Interviewer: The target is a DUF5615 domain-containing protein from Candidatus Levybacteria: MPRKFHKHKLLLDEGLYPKNVLRRTNNRHNVKHIKHDLNKGGIKDEEVYEIARKQKRIIITYNNDDFRKLAKKSEDTGVIGIAQGITPEELDKRLNSLLSKSSGKSFYGKYTPLSHNG

The starting nanobody is: QVQLVESGGGMVQPGGSLRLSCAASGFSDSITRMSWVRRAPGKGPEWVSYIKLLSGSTNYADSVKGRFTISRDNAKNTLYLQMNSLKPEDTALYYCAAFDVIEAKIHWGQGTQVTVSS

Designer: All structures and binding outcomes here are predictions from computer-modelled interfaces, not measurements.

Interviewer: If we swap in Tyr50Thr in the binder's CDR2, numbering each chain sequentially, does it hold onto the target any differently?

Designer: The starting design has no reliable pose, so Tyr50's contacts are unknown. The predicted hold is about the same. The variant cannot be placed reliably either, and the start remains our incumbent, the best design so far.

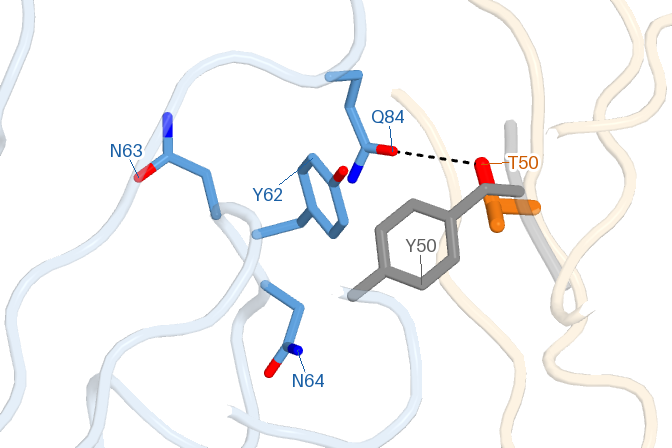
Binder mutation Tyr50Thr, with the old side chain gray, the new one orange, and target residues Tyr62, Asn63, Asn64 and Gln84 blue. Throughout, dashed lines are the polar contacts of just the one model drawn; some don't hold up in repeat predictions, and the text doesn't count them.

Interviewer: Does the CDR2 variant Ser55Thr bind more tightly than the incumbent?

Designer: Ser55's partners are also unknown, but no, predicted binding is weaker. Threonine adds a methyl group, though without a trustworthy pose I can't say what that disturbs.

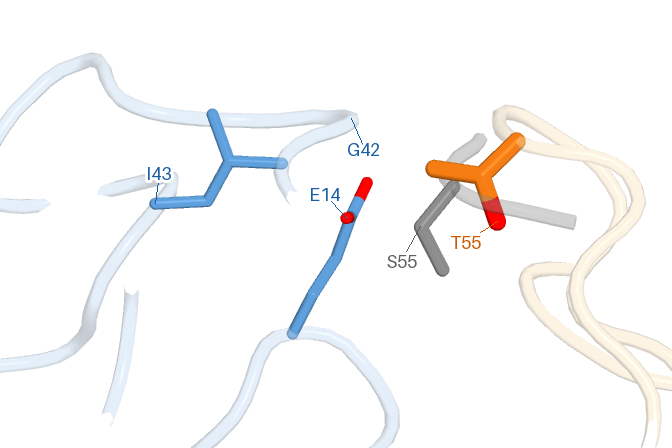
Ser55Thr beside target Glu14, Gly42 and Ile43.

Interviewer: Is binding better after Val101Ile in CDR3, or not?

Designer: I can't assign contacts to Val101 here. Predicted binding is essentially unchanged. The longer side chain leaves the pose unresolved, and valine stays.

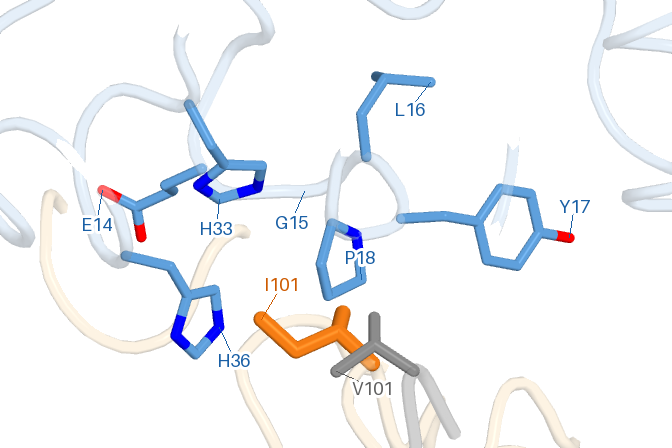
Val101Ile with target residues Glu14 through Pro18.

Interviewer: Does Phe99Thr, also in CDR3, make this a weaker binder?

Designer: Phe99 has no known partners either. The variant is predicted to be stronger, in fact, and becomes the incumbent. A credible pose emerges, with Thr99 resting against target Tyr17. Perhaps the bulky phenyl ring keeps the loop from settling there.

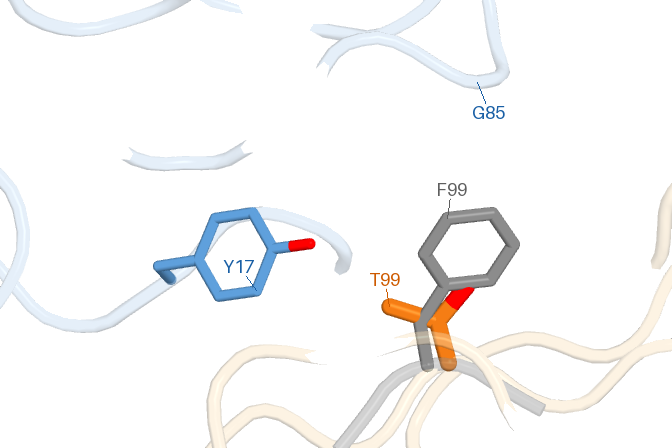
Phe99Thr near target Tyr17 and Gly85.

Interviewer: How does Ser57Lys in CDR2 change affinity?

Designer: Ser57 only grazes target Asp45. The mutation lowers predicted affinity sharply, and no convincing pose remains. Lysine near an aspartate sounds attractive, but its long side chain may not fit.

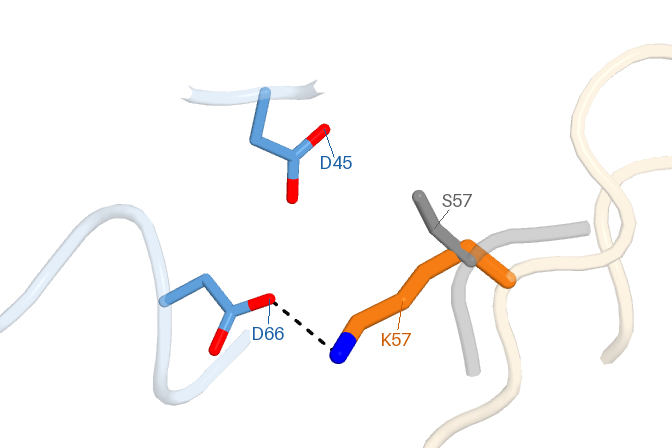
Ser57Lys with target Asp45 and Asp66.

Interviewer: Does Asn59Glu lose or gain affinity relative to the incumbent?

Designer: Asn59, in CDR2, lies against target Asn64. The variant loses a great deal of predicted affinity. Its placement is uncertain, but the added negative charge could be repelled by nearby target Asp65 and Asp66.

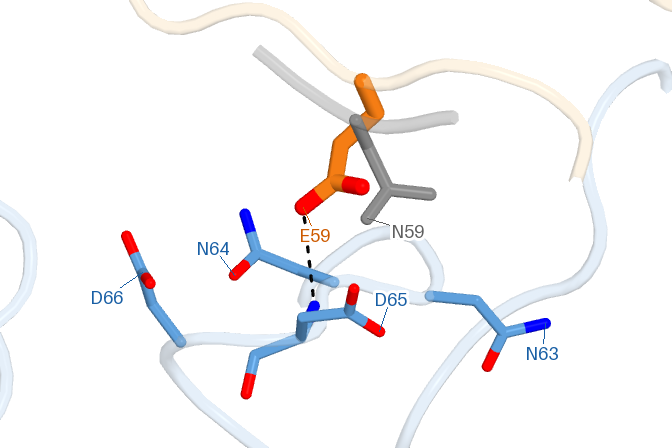
Asn59Glu alongside target Asn63, Asn64, Asp65 and Asp66.

Interviewer: If we put Ala104Met into CDR3, does the binder hold on any differently?

Designer: Ala104 nestles against target Tyr17 and Pro88. Yes, the modelled hold is far weaker. There is no dependable pose to inspect, though a space that suits a methyl group may be too tight for methionine.

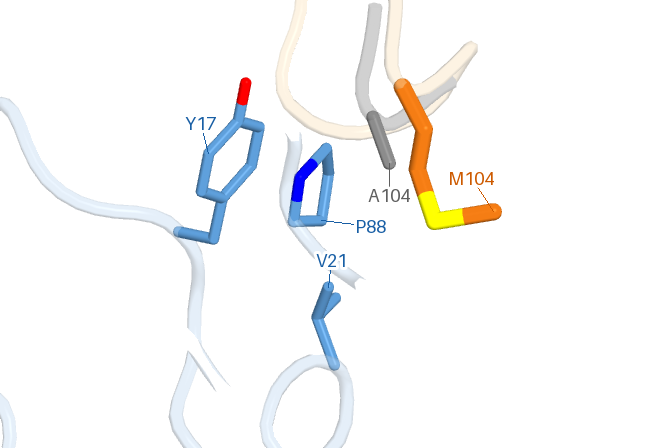
Ala104Met among target Tyr17, Val21 and Pro88.

Interviewer: Back in CDR2, does Ser55Asn bind more tightly than the incumbent?

Designer: Ser55 now hydrogen-bonds through its backbone to target Glu14 and sits against target Gly42. No, predicted binding is much weaker, and the pose becomes unreliable. As with threonine, I suspect the side chain is too large to sit so near the target's loop.

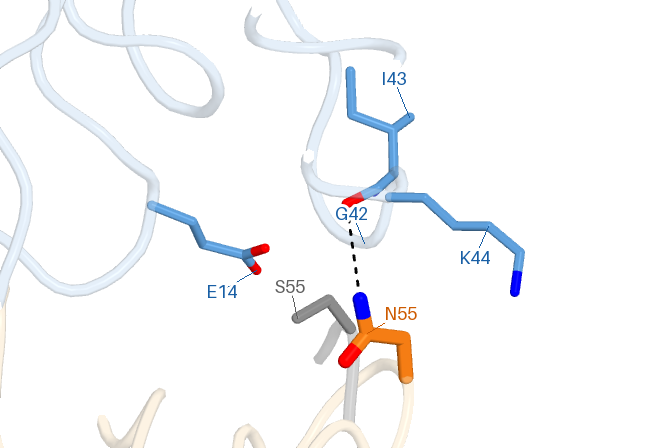
Ser55Asn beside target Glu14, Gly42, Ile43 and Lys44.

Interviewer: Is binding better after the neighbouring mutation, Leu54Asn?

Designer: Leu54 leans on target Lys35 and Gly41. Binding is predicted to be far worse, with no clear pose. A small polar amide probably cannot replace leucine's nonpolar surface against the hydrocarbon part of that lysine.

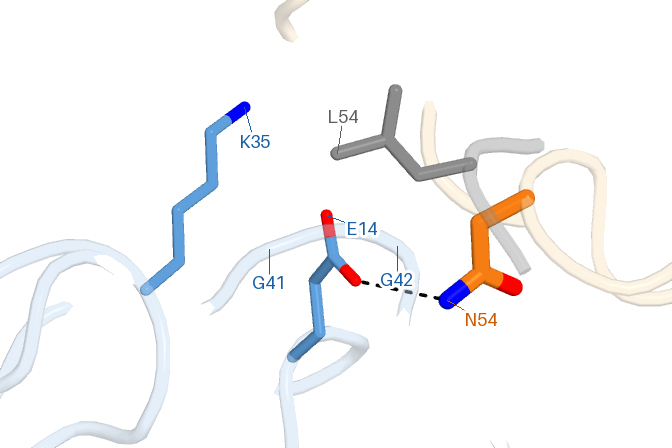
Leu54Asn with target Glu14, Lys35, Gly41 and Gly42.

Interviewer: Does Lys52Tyr in CDR2 weaken the binder?

Designer: In the incumbent, which still carries only Phe99Thr, Lys52 forms salt bridges with target Asp13 and Asp45 and touches Glu14. The variant is predicted to be far stronger, and it takes over. Tyr52 hydrogen-bonds to target Asp13 and lies along Asp13, Glu14 and Gly15, while binder Ser57 gains a hydrogen bond to target Asp45. A rigid ring with a polar tip seems to suit this acidic loop better than a flexible charge, which is costly to remove from water.

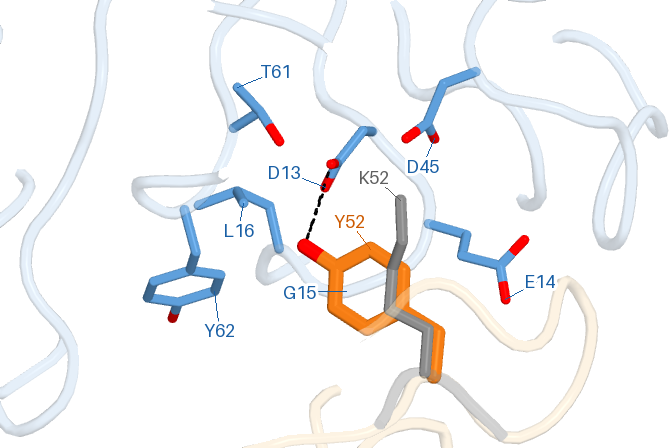
Lys52Tyr amid target Asp13, Glu14, Gly15 and Asp45.

Interviewer: How does Tyr52Phe at that same position change affinity?

Designer: Tyr52 offers its ring to the target loop and its hydroxyl to target Asp13. Expected affinity falls steeply, and the binder no longer has a well-defined position. Since only the hydroxyl is removed, its hydrogen bonding is probably central to tyrosine's advantage.

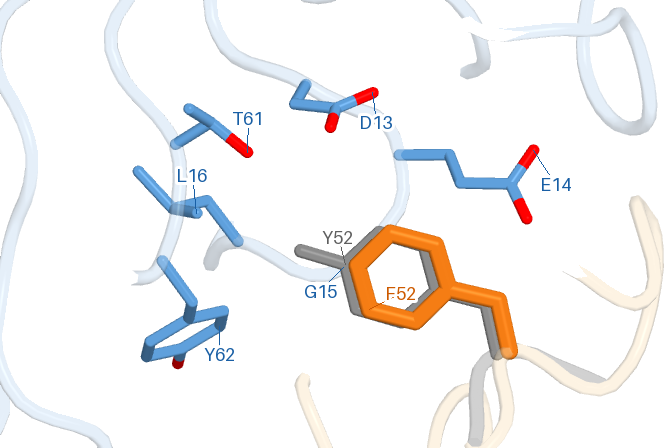
Tyr52Phe with target Asp13, Glu14, Gly15, Thr61 and Tyr62.

Interviewer: This round pairs Arg33Ile in CDR1 with Asn59Gln in CDR2. Does the variant lose or gain affinity?

Designer: Arg33 hydrogen-bonds to the target's Gly15 backbone and to Tyr62, which it also rests against. Asn59 now bonds to the backbone of target Asn63. The pair loses heavily in predicted affinity and yields no trustworthy pose. Isoleucine cannot make arginine's side-chain hydrogen bonds, and glutamine may overreach, but I can't divide the blame.

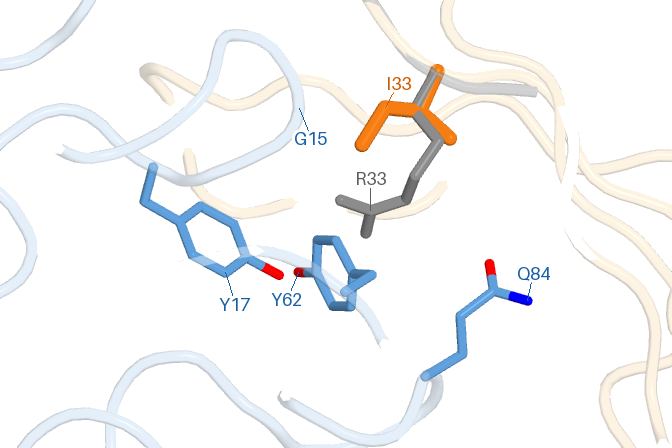
Arg33Ile, overlaid on the earlier design's pose, with target Gly15, Tyr17, Tyr62 and Gln84.

Interviewer: If we swap in Arg33Gln by itself, does the hold change?

Designer: Arg33 starts with those same contacts to target Gly15 and Tyr62. Yes, the binder is predicted to hold on better, making this the incumbent. Gln33 keeps the bond to the Gly15 backbone and exchanges target Tyr62 for a hydrogen bond to target Gln84. Binder Tyr52 gains bonds to target Thr61 and the Tyr62 backbone, although binder Ala104 loses touch with target Pro88. The shorter polar side chain may let Tyr52 seat more fully.

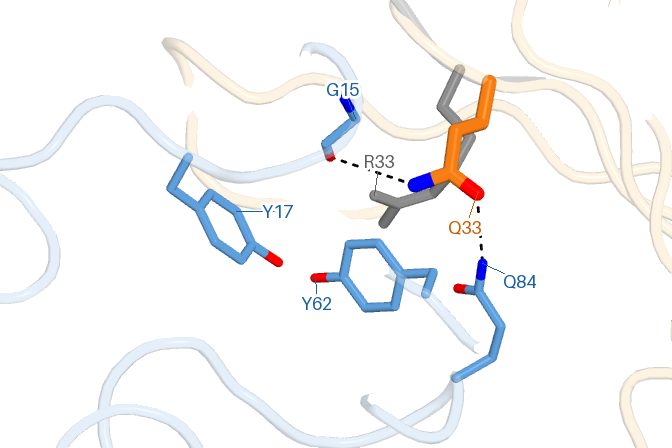
Arg33Gln near target Gly15, Tyr17, Tyr62 and Gln84.

Interviewer: Does Ser55Arg in CDR2 bind more tightly than this incumbent?

Designer: Ser55 here bonds to target Glu14 through both backbone and side chain, and still touches target Gly42. No, computed binding is much weaker. Arg55 does form salt bridges with target Asp13, Glu14 and Asp45 and bonds to the Ile43 backbone, and binder Ala104 regains target Pro88. But binder Tyr52 loses its hydrogen bonds to target Asp13 and Thr61, along with its packing against Asp13. The large arginine appears to intrude on interactions worth more than those it adds.

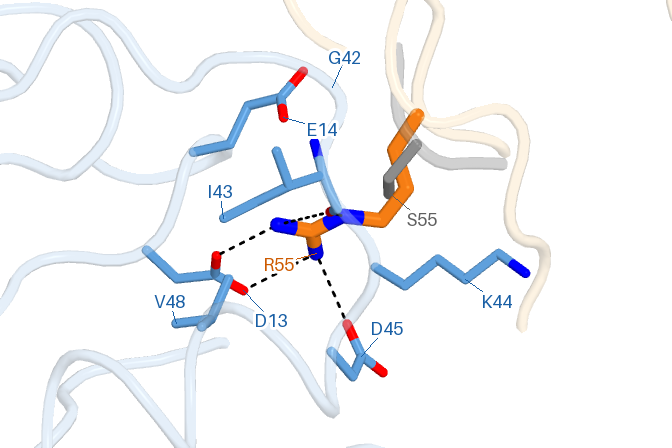
Ser55Arg with target Asp13, Glu14, Gly42, Ile43 and Asp45.

Interviewer: Is binding better after Tyr52Arg, or not?

Designer: Tyr52 lies along target Asp13 to Gly15 and bonds to Asp13, Thr61 and the Tyr62 backbone. Predicted binding is far worse, and the pose is indeterminate. Together with the lysine result, that suggests positive charge is no substitute for tyrosine's fit.

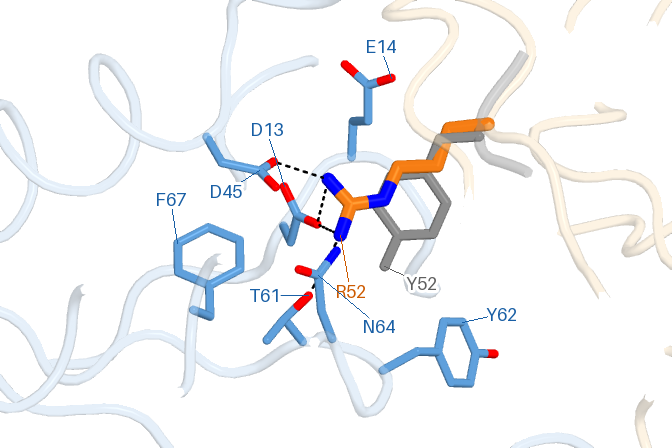
Tyr52Arg among target Asp13, Glu14, Asp45, Thr61 and Tyr62.

Interviewer: Do Tyr50Thr and Tyr52Phe together make a weaker binder?

Designer: Tyr50 bonds to the target's Tyr62 backbone and presses against Tyr62 and Gln84, while Tyr52 has the network just described. Yes, the prediction is a much weaker binder. Thr50 touches and bonds to target Gln84, and Phe52 meets target Gly15 and Tyr62 without hydrogen bonding. Contacts shift elsewhere too: binder Asn59 gains a bond to the target's Asn63 backbone, for instance, while binder Gln33 loses its bond to target Gln84. Tyr52Phe is damaging alone and could explain the drop, so the effect of Thr50 remains unclear.

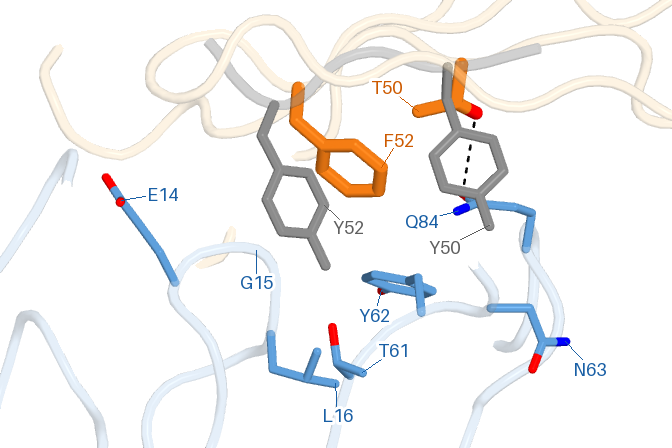
Tyr50Thr and Tyr52Phe with target Gly15, Thr61, Tyr62, Asn63 and Gln84.

Interviewer: How does Ser55Leu change affinity?

Designer: Ser55 still bonds to target Glu14 and sits against target Gly42. Leucine greatly lowers predicted affinity and leaves no reliable pose. Polar, charged and nonpolar replacements have all fared worse, which points to size as the likely problem.

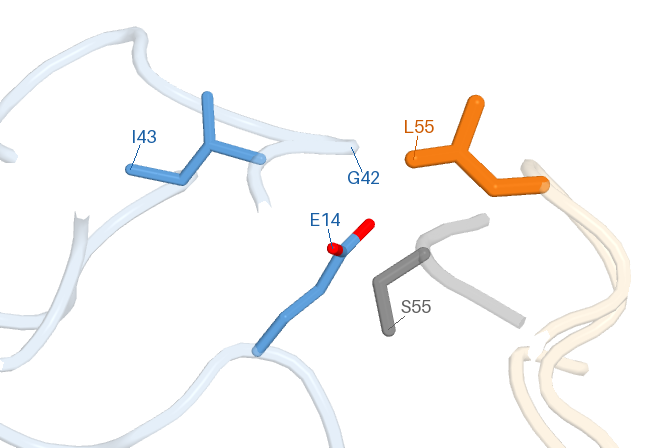
Ser55Leu beside target Glu14, Gly42 and Ile43.

Interviewer: With Thr32Ser in CDR1 and Leu54Tyr in CDR2, does the binder lose or gain affinity?

Designer: Thr32 only brushes target Glu14 and Gly15, and Leu54 rests on target Lys35 and Gly41. The variant gains predicted affinity, so both mutations are kept. Ser32 sits against target Gly15 and bonds to its backbone. Tyr54 lies against target Glu14 and Lys35 and bonds to Glu14 through its own backbone, while binder Ser55 gives up its side-chain bond to that glutamate. The smaller serine may allow a closer approach and the ring may offer broader packing, but neither can be credited separately.

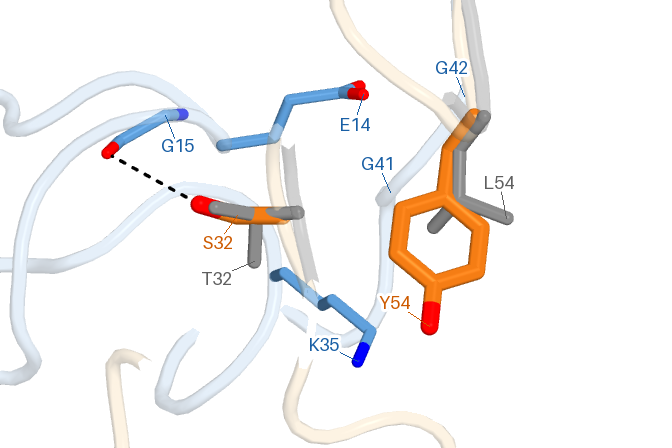
Thr32Ser and Leu54Tyr with target Glu14, Gly15, Lys35, Gly41 and Gly42.

Interviewer: Which design ranks best overall?

Designer: The one carrying Thr32Ser, Arg33Gln, Lys52Tyr, Leu54Tyr and Phe99Thr. It is predicted to bind far better than the start, with a confidently modelled interface.

Its sequence is: QVQLVESGGGMVQPGGSLRLSCAASGFSDSISQMSWVRRAPGKGPEWVSYIYLYSGSTNYADSVKGRFTISRDNAKNTLYLQMNSLKPEDTALYYCAATDVIEAKIHWGQGTQVTVSS

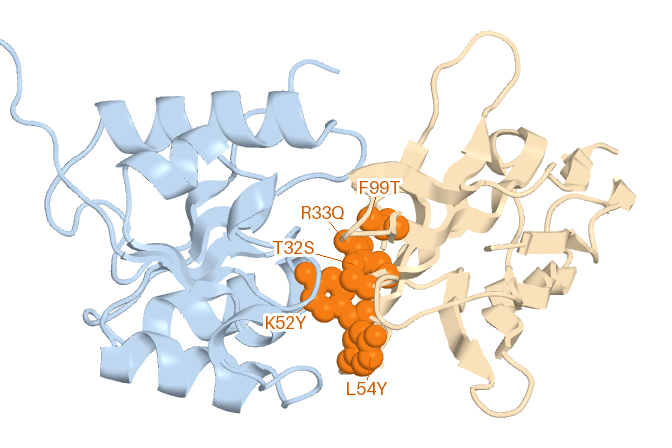
The whole complex, with the target pale blue, the binder pale orange and side chains that differ from the start as orange spheres.

Interviewer: What does this target want from a binder?

Designer: The predictions favor an interface centred on CDR2, with neutral polar and aromatic side chains fitted against the target's loops. Binder position 52 calls for tyrosine, whose ring covers target Asp13 to Gly15 and whose hydroxyl reaches Asp13 and Thr61. Position 54 seems to need a broad packing surface, while 55 and 57 do best as small serines. In the best model, binder Tyr50 meets target Tyr62 and Gln84, and binder Asn59 bonds along target Asn63 to Asp65.

Around that core, the predictions favor glutamine at binder position 33, bridging target Gly15 and Gln84, and serine at 32, at least alongside Tyr54. CDR3 does well with compact residues: threonine at 99, Val101 against target Tyr17 and Pro18, and Ala104 against target Tyr17 and Pro88. The framework adds Trp47 against target Gln84 and Gly85, and Tyr60 and Lys65 bonding to target Asp65, though no round tests these.

The models argue against enlarging binder positions 55 or 104, removing the hydroxyl at 52, or placing asparagine at 54 or glutamate at 59. They also disfavor long, positively charged side chains at 52, 55 and 57. Although this part of the target is acidic, close fit and well-placed hydrogen bonds appear to matter more than opposite charge.